# Antibody Fv variants against a bacterial DUF4242 domain-containing protein

Target, a DUF4242 domain-containing protein from Bacteria: MTGTDQSPLNRYLVETYWPGVTESQLVATTRRASNAAVMLTTQGTEIRCVHAMLVSKDEVSFCLFEADSEHTVAEACHDAGLRFDRILQVIQIEAPTM

Starting Fv, numbered sequentially along each of its VH and VL chains: VH: QVQLQQSGADLVRPGASVKLSCTASGFTSKDDTMHWVKQRPEQGLEWIGRIIPESGSTKYAPKFQDKATLTADTSSNTAYLQLSSLTSEDTAVYYCGRDNALESWGQGTTLTVSS VL: DIVMTQSQKLMSTSVGDRVSITCKASQIIDDLLAWYQQKPGQSPKPLIYLATQLDTGVPDRFTGSGSGTDFTLTINNVQSDDLADYFCLQTFELPYTFGAGTKLELK

The two are predicted to dock like this:
Amino acid sequence: MTGTDQSPLNRYLVETYWPGVTESQLVATTRRASNAAVMLTTQGTEIRCVHAMLVSKDEVSFCLFEADSEHTVAEACHDAGLRFDRILQVIQIEAPTM
Amino acid sequence: QVQLQQSGADLVRPGASVKLSCTASGFTSKDDTMHWVKQRPEQGLEWIGRIIPESGSTKYAPKFQDKATLTADTSSNTAYLQLSSLTSEDTAVYYCGRDNALESWGQGTTLTVSS
Amino acid sequence: DIVMTQSQKLMSTSVGDRVSITCKASQIIDDLLAWYQQKPGQSPKPLIYLATQLDTGVPDRFTGSGSGTDFTLTINNVQSDDLADYFCLQTFELPYTFGAGTKLELK
């Protein structure tokens, strides 16, 4: 991992409509996505898989990546066999803890 | 609905090169992949490789690494498969397929390599 | 390379029957398996993706099952239009590999 302390990385949410998806399937998919991101990072590309969320009612998963570009996220998804409907650049807002 | 239209059948001589095309129409995700598959009656279906047209990123099956070159022209929504140093082993039907699960296939292009 | 084995090359059936076509992977491939139908002179038609997900426009008498290494395509109430070659594809790792196919024909 090339790592940066003050990374200028963007955040991308990968949306997948996945009928019948189970939690175990998403766990396996997220493992493959994380591995793909690690492999791309060793090749000089800045990317990591952060976490995933499952919206069970809608049968939609969301995988959050930090990456230098949407194209890097797409490549990681293809390497991981993560089918996606959209890749959305997002701005993540943390709730205040005070 | 994505539709894939491939170039027409071709008859070529051994040692030559050929460039097959596959044009997509309809709505596509800009980060979708284009795959190429070779089909022969006795050897079945063989995955050649894939390209991500937007970035130009390619991956190849090892047996096609020195045979095939994948390119794309995003302005025309066209992907290309170039095959070099043709032999009789390259006689086949070649398909393009779109996205990771190959959910759309072209109609196929028959290539005949004959002396 | 991952080897995809379809143990039956040819299956004979009758209209109205239930048929099961199997595909076995040489290693665990999670659910990254697709099924295709191909008729002579035509390109493959997608049937199932992610082992169990029915592709758009495919009749619900087709079902996919399995995960890991053992996968099954089941056709309920076989119709004459279902007489074709059927093959699986793994997309777990490069190079992607296909099964050799199973031909379904009428008795």

All structures and effects described here were computed, and none was confirmed by experiment.

## Contacts around target Arg32 and Arg83

Serine in place of VL Leu32 was predicted to impair binding severely. In the starting design, the first baseline, this CDR-L1 leucine lay against target Arg32 and Gly81. The variant could not be placed on the target with confidence, perhaps because a small polar side chain left that surface uncovered.

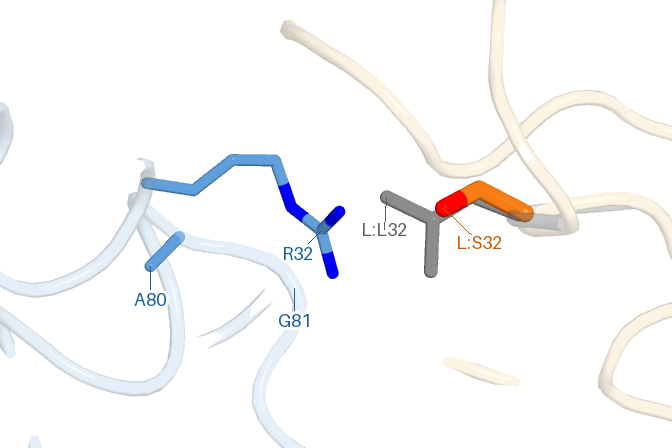
Serine in place of VL Leu32, overlaid on the baseline pose near target Arg32, Ala80 and Gly81, with the old side chain in gray, the new one in orange and target residues in blue. The close-ups each come from a single predicted structure, whose polar contacts are dashed; the text goes by what most predictions agree on, which may be fewer bonds.

The next variant had serine in place of VH Lys30 and alanine in place of VL Phe92, and its predicted affinity was much lower. The CDR-H1 lysine had formed a salt bridge with target Glu70, while the CDR-L3 ring had rested against target Arg32. No reliable pose emerged, and the loss of the charge could not be separated from the loss of the ring.

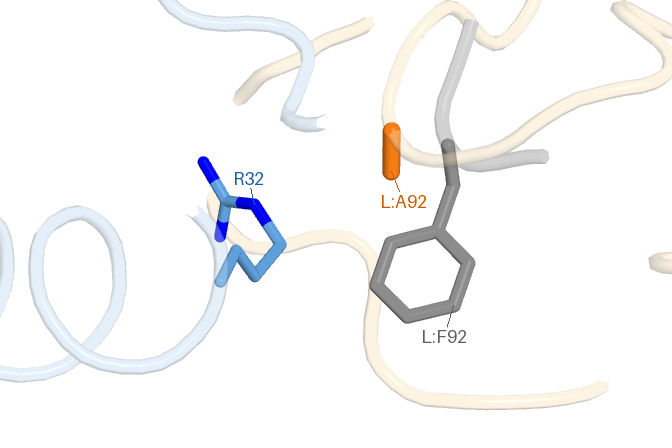
Alanine in place of VL Phe92, shown with target Arg32.

Proline in place of VH Asn100, together with valine in place of VL Phe92, also lowered predicted affinity sharply. The CDR-H3 asparagine had lain against target His78 and hydrogen-bonded to it. Proline cannot donate a hydrogen bond and constrains the backbone, and valine offers less surface than phenylalanine. Either could have accounted for the poorly defined complex.

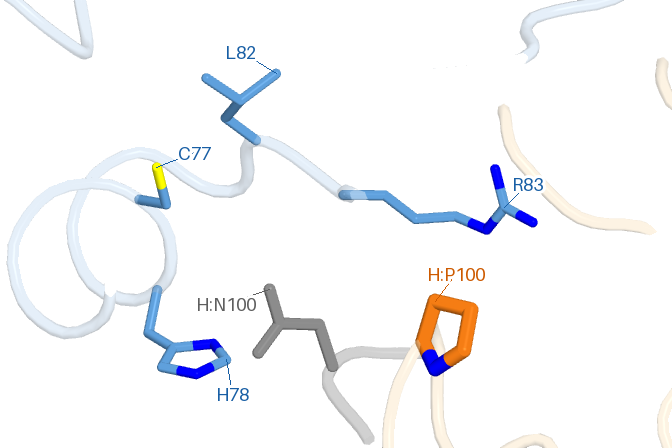
Proline in place of VH Asn100, overlaid on the baseline pose beside target Cys77, His78, Leu82 and Arg83.

Aspartate in place of VH Glu103 left predicted affinity essentially unchanged. The CDR-H3 glutamate had made a salt bridge with target Arg83, which the shorter aspartate only grazed. That bridge therefore seemed to contribute little, and the baseline was kept.

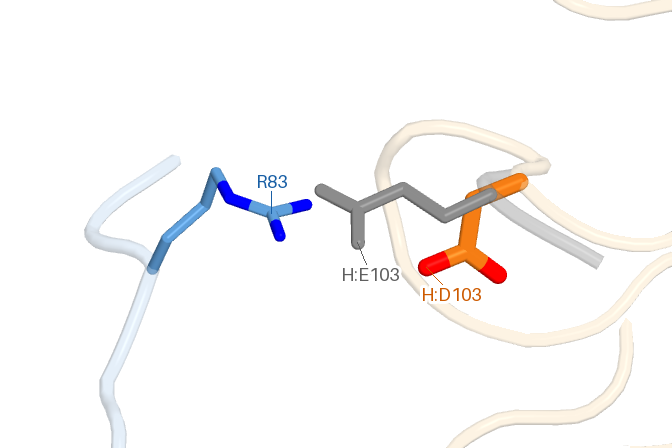
Aspartate in place of VH Glu103, shown with target Arg83.

With phenylalanine in place of both VL Leu32 and VL Tyr49, binding was predicted to be greatly impaired. The leucine had contacted target Arg32 and Gly81, and the framework tyrosine had lain along target Arg83. The binding mode became uncertain. Crowding by the new ring at VL position 32 was one possible cause, although this variant could not exclude the missing tyrosine hydroxyl.

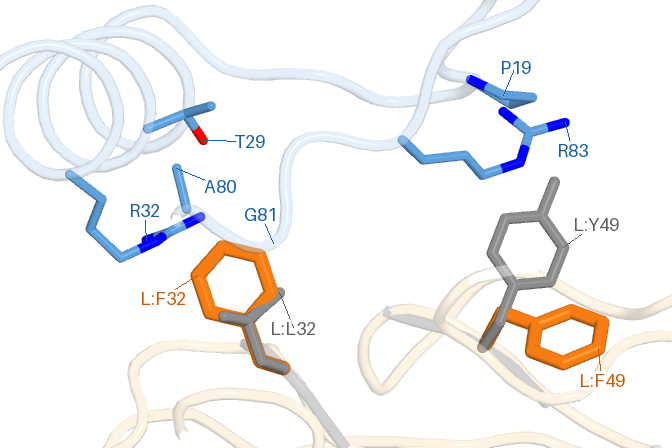
Phenylalanine in place of VL Leu32 and VL Tyr49, overlaid on the baseline pose with target Pro19, Thr29, Arg32, Ala80, Gly81 and Arg83.

## The target's His78 helix and nearby strand

Serine in place of VH Thr33 and tyrosine in place of VL Leu94 were together predicted to improve binding. The CDR-H1 threonine had simply rested against target His78, whereas serine kept that contact and added a hydrogen bond. In CDR-L3, the leucine had made no consistent contact, but the longer tyrosine reached target Asp79, lying against it and forming a hydrogen bond, for which its hydroxyl is well suited. VH Ser29 also gained a hydrogen bond to the backbone of target Asp85. Neither substitution could be credited separately, and both entered the baseline.

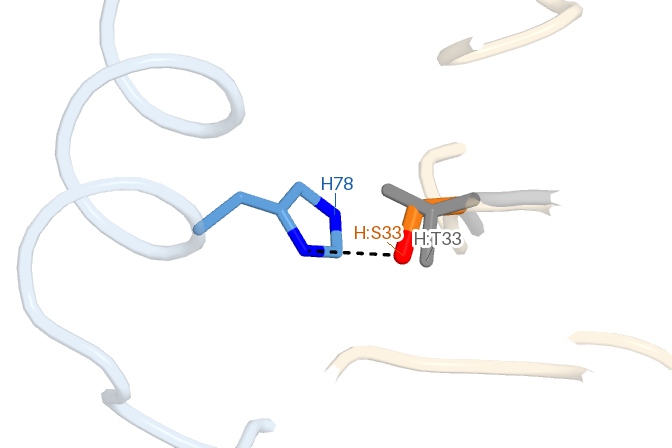
Serine in place of VH Thr33, shown with target His78.

Histidine in place of the new VH Ser33 gave a far lower predicted affinity. The serine had fitted against target His78 and hydrogen-bonded to it, and no dependable pose was found with histidine. Since threonine and serine were both accommodated, the space was probably too tight for a ring.

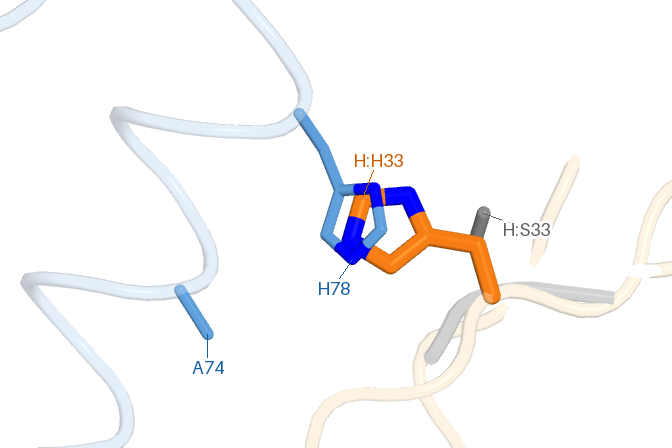
Histidine in place of VH Ser33, overlaid on the baseline pose near target Ala74 and His78.

Phenylalanine in place of VL Tyr96 was predicted to impair binding markedly. This CDR-L3 tyrosine had only brushed target His78, yet removing its hydroxyl left the complex ill-defined. The contacts with the target did not explain so large an effect.

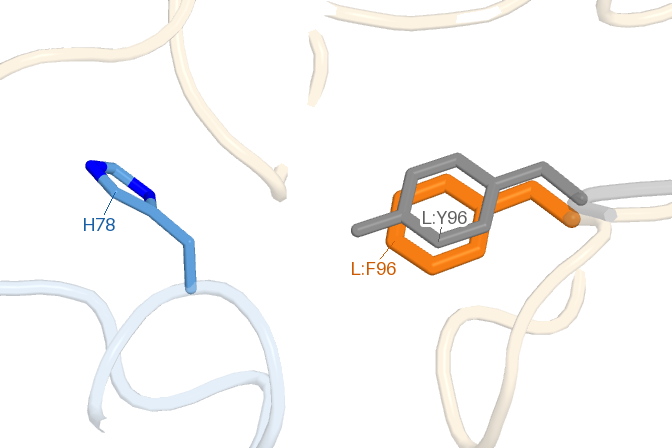
Phenylalanine in place of VL Tyr96, shown with target His78.

For isoleucine in place of VH Ser29, predicted affinity fell steeply. The CDR-H1 serine had hydrogen-bonded to the backbone of target Asp85, in a strand, and the variant had no well-supported pose. A branched hydrocarbon side chain cannot make such a bond and may have suited the polar backbone poorly.

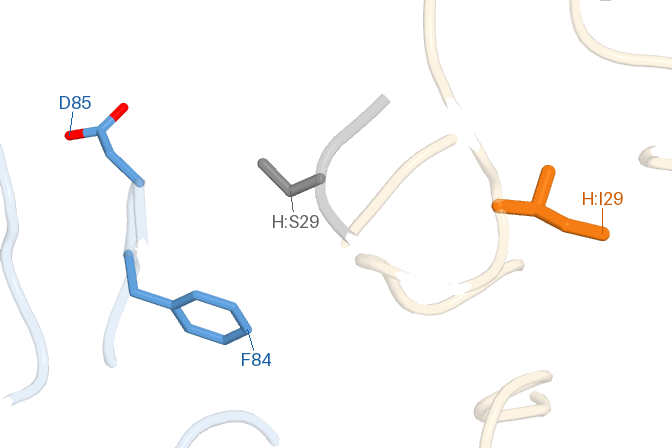
Isoleucine in place of VH Ser29, overlaid on the baseline pose near target Phe84 and Asp85.

Lysine in place of VH Ser55 was predicted to impair binding strongly. The CDR-H2 serine had sat against target His71, and with lysine the Fv could not be positioned reliably. The added length or positive charge may have been hard to accommodate against the helix.

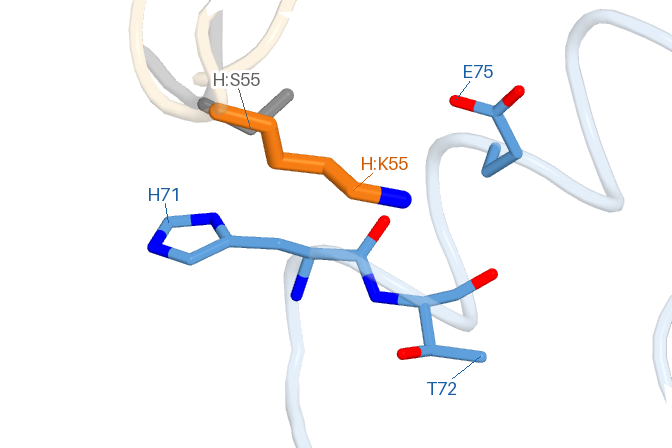
Lysine in place of VH Ser55, overlaid on the baseline pose beside target His71, Thr72 and Glu75.

## CDR-H3 and the target's Gly81–Arg83 loop

Aspartate in place of VH Ala101 raised predicted affinity. The alanine had scarcely reached target Arg83, whereas the new carboxylate formed a salt bridge with it, the likely source of the gain. Elsewhere, VL Gln53 gained contact with target Pro19, including a hydrogen bond to its backbone, and VH Arg50 lost a salt bridge with target Glu75. This variant became the baseline.

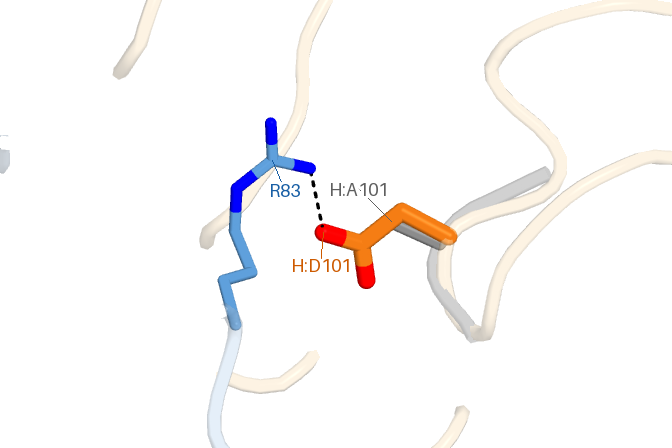
Aspartate in place of VH Ala101, shown with target Arg83.

Valine in place of VH Asn100 made predicted affinity much lower. In this baseline the asparagine made only glancing contact with target Cys77, His78, Gly81, Leu82 and Arg83, yet the variant lacked a trustworthy pose. Valine, like the earlier proline, has no polar side chain, so the amide may have mattered more than those light contacts implied.

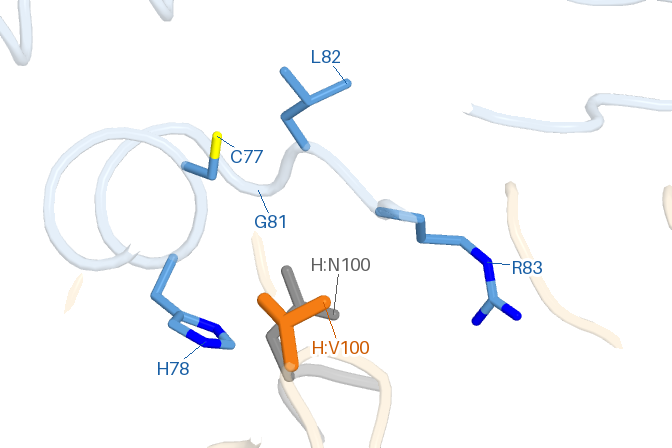
Valine in place of VH Asn100, overlaid on the baseline pose with target Cys77, His78, Gly81, Leu82 and Arg83.

Combining valine in place of VH Asn100 with aspartate in place of VH Glu103 was likewise predicted to impair binding severely. The Fv shifted, bringing the valine against target Arg32, Ala80 and Gly81, while the aspartate lost the glutamate's salt bridge and made no lasting contact. VH Asp32 now paired with target Arg83, VL Leu50 met target Ala28, and VL Thr91 hydrogen-bonded to target Arg32. VH Asp31, however, moved away from target Glu70, His71 and Ala74. Given the earlier single substitutions, valine was the likelier cause of the loss.

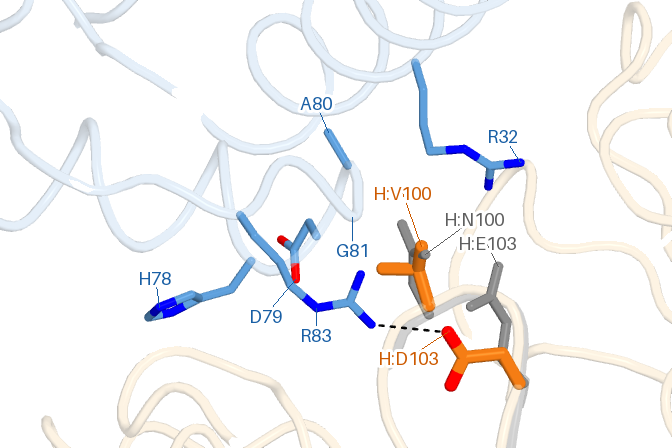
Valine in place of VH Asn100 and aspartate in place of VH Glu103, with the baseline Fv overlaid on the new pose near target Arg32, His78, Asp79, Ala80, Gly81 and Arg83.

## CDR-H1 between target Glu70 and Phe84

Asparagine in place of VH Ser29 was predicted to improve binding. By this stage the serine made only faint contact with target Phe84. Asparagine lay against that residue and hydrogen-bonded to the backbone of both target Phe84 and Asp85, presumably helped by a longer reach and an amide that can donate and accept. VH Asp31 gained contact with target Ile87 and lost a hydrogen bond to target His71. The asparagine was carried forward.

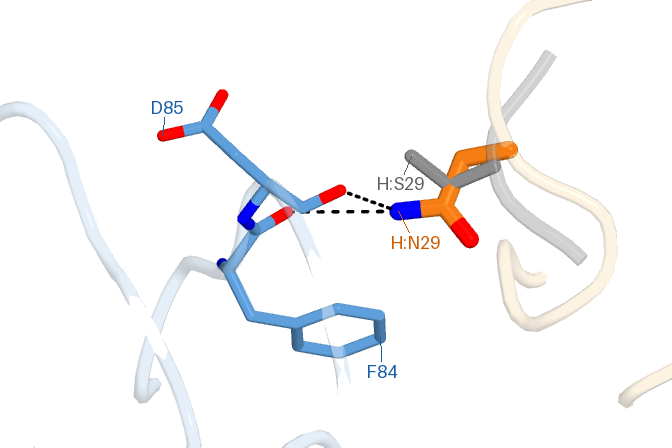
Asparagine in place of VH Ser29, shown with target Phe84 and Asp85.

A variant with tyrosine in place of VH Asp32 and valine in place of VH Pro53 had far lower predicted affinity. The aspartate had grazed target His78 and Phe84, and the tyrosine grazed only His78. Neither proline nor valine, in CDR-H2, engaged the target consistently. The losses appeared nearby: VH Asn29 no longer lay against target Phe84 or bonded to the Asp85 backbone, and VH Lys30 lost its salt bridge with target Glu70. One or both substitutions may have disturbed the shape of CDR-H1.

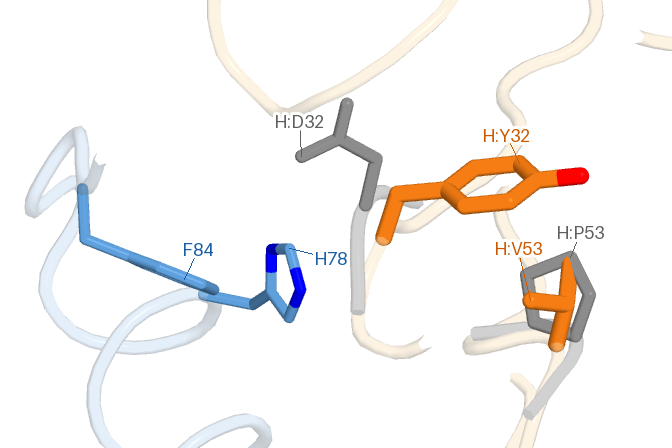
Tyrosine in place of VH Asp32 and valine in place of VH Pro53, shown with target His78 and Phe84.

Histidine in place of VH Asn29, paired with glutamine in place of VH Asp31, was predicted to impair binding greatly. The Fv adopted a different pose, in which the histidine lay against target Arg83 without the asparagine's backbone bonds. The aspartate had touched target Glu70, Ala74, Phe84 and Ile87, with a hydrogen bond from its own backbone to target His78. Glutamine contacted only target Phe84, bonding to its backbone. Responsibility could not be assigned to either substitution alone.

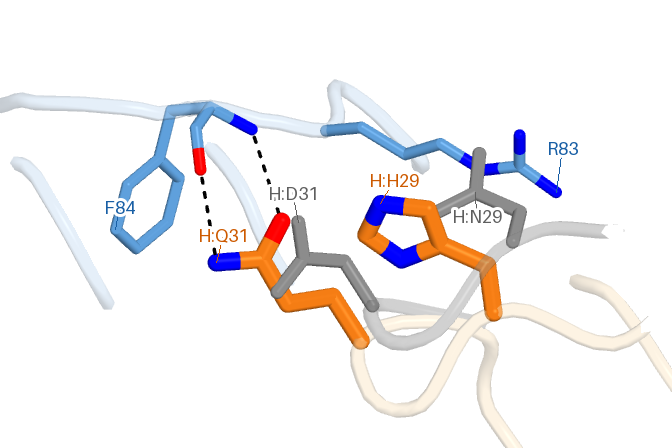
Histidine in place of VH Asn29 and glutamine in place of VH Asp31, with the baseline Fv overlaid on the new pose near target Arg83 and Phe84.

With histidine in place of VH Asp31 and phenylalanine in place of VL Tyr49, predicted affinity was higher. The aspartate had held a negative charge close to that of target Glu70. Histidine hydrogen-bonded to this glutamate instead, while preserving the contacts with target Ala74, Phe84 and Ile87 and the backbone bond to His78. Phenylalanine lay along target Arg83 as tyrosine had. Relief of repulsion was a plausible explanation, though the substitutions were not separated, and both were retained. The tolerance of VL Phe49 here also pointed to VL Phe32 as the problem in their earlier pairing.

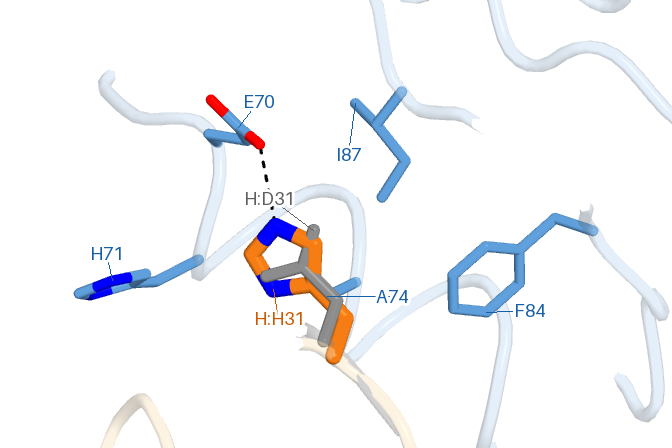
Histidine in place of VH Asp31, shown with target Glu70, His71, Ala74, Phe84 and Ile87.

## The whole interface

That last variant was the best overall, with a confidently modelled interface and a predicted affinity far above that of the starting design. It carried VH Asn29, His31, Ser33 and Asp101, and VL Phe49 and Tyr94.

Final Fv: VH: QVQLQQSGADLVRPGASVKLSCTASGFTNKHDSMHWVKQRPEQGLEWIGRIIPESGSTKYAPKFQDKATLTADTSSNTAYLQLSSLTSEDTAVYYCGRDNDLESWGQGTTLTVSS VL: DIVMTQSQKLMSTSVGDRVSITCKASQIIDDLLAWYQQKPGQSPKPLIFLATQLDTGVPDRFTGSGSGTDFTLTINNVQSDDLADYFCLQTFEYPYTFGAGTKLELK

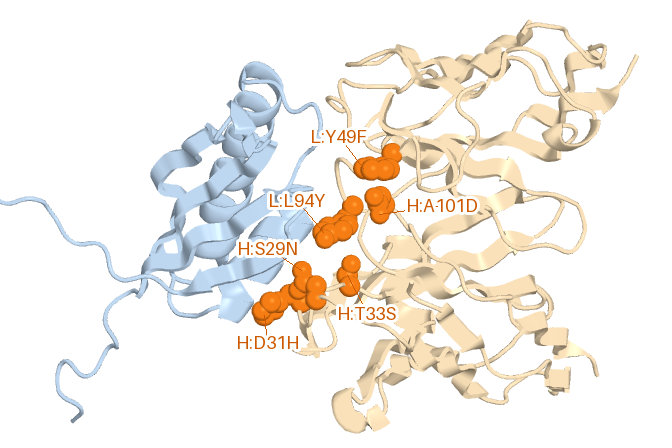
The final complex, with the target in pale blue, the Fv in pale orange and side chains that differ from the starting design as orange spheres.

## What the target wants from a binder

Along the target helix from Glu70 to Asp79, the predictions favored polar partners of the right size. VH His31 bonded to target Glu70, small VH Ser33 and the amide of VH Asn100 met target His78, and VH Arg50 and VL Tyr94 engaged target Asp79. In CDR-H2, VH Ser55 lay against target His71, while VH Ile52 and Ser57 met target Glu75. Beside target Phe84, asparagine was preferred at VH position 29, although its backbone bonds did not persist in the final model.

At the target's arginines, the favored designs combined an acid with nonpolar cover: VH Asp101, VL Phe49 and VL Leu50 for Arg83, and VL Asp30, Leu32 and Phe92 for Arg32. The length of the acid at VH position 103 mattered little on its own.

The predictions argued against bulky replacements for VH Ser33 or Ser55, nonpolar side chains at VH positions 29 and 100, shrinking VL Leu32 to serine, and removing the hydroxyl of VL Tyr96. Paired substitutions suggested, less firmly, keeping VH Asp32, VH Pro53 and VL Phe92, and avoiding both a ring at VL position 32 and a negative charge beside target Glu70.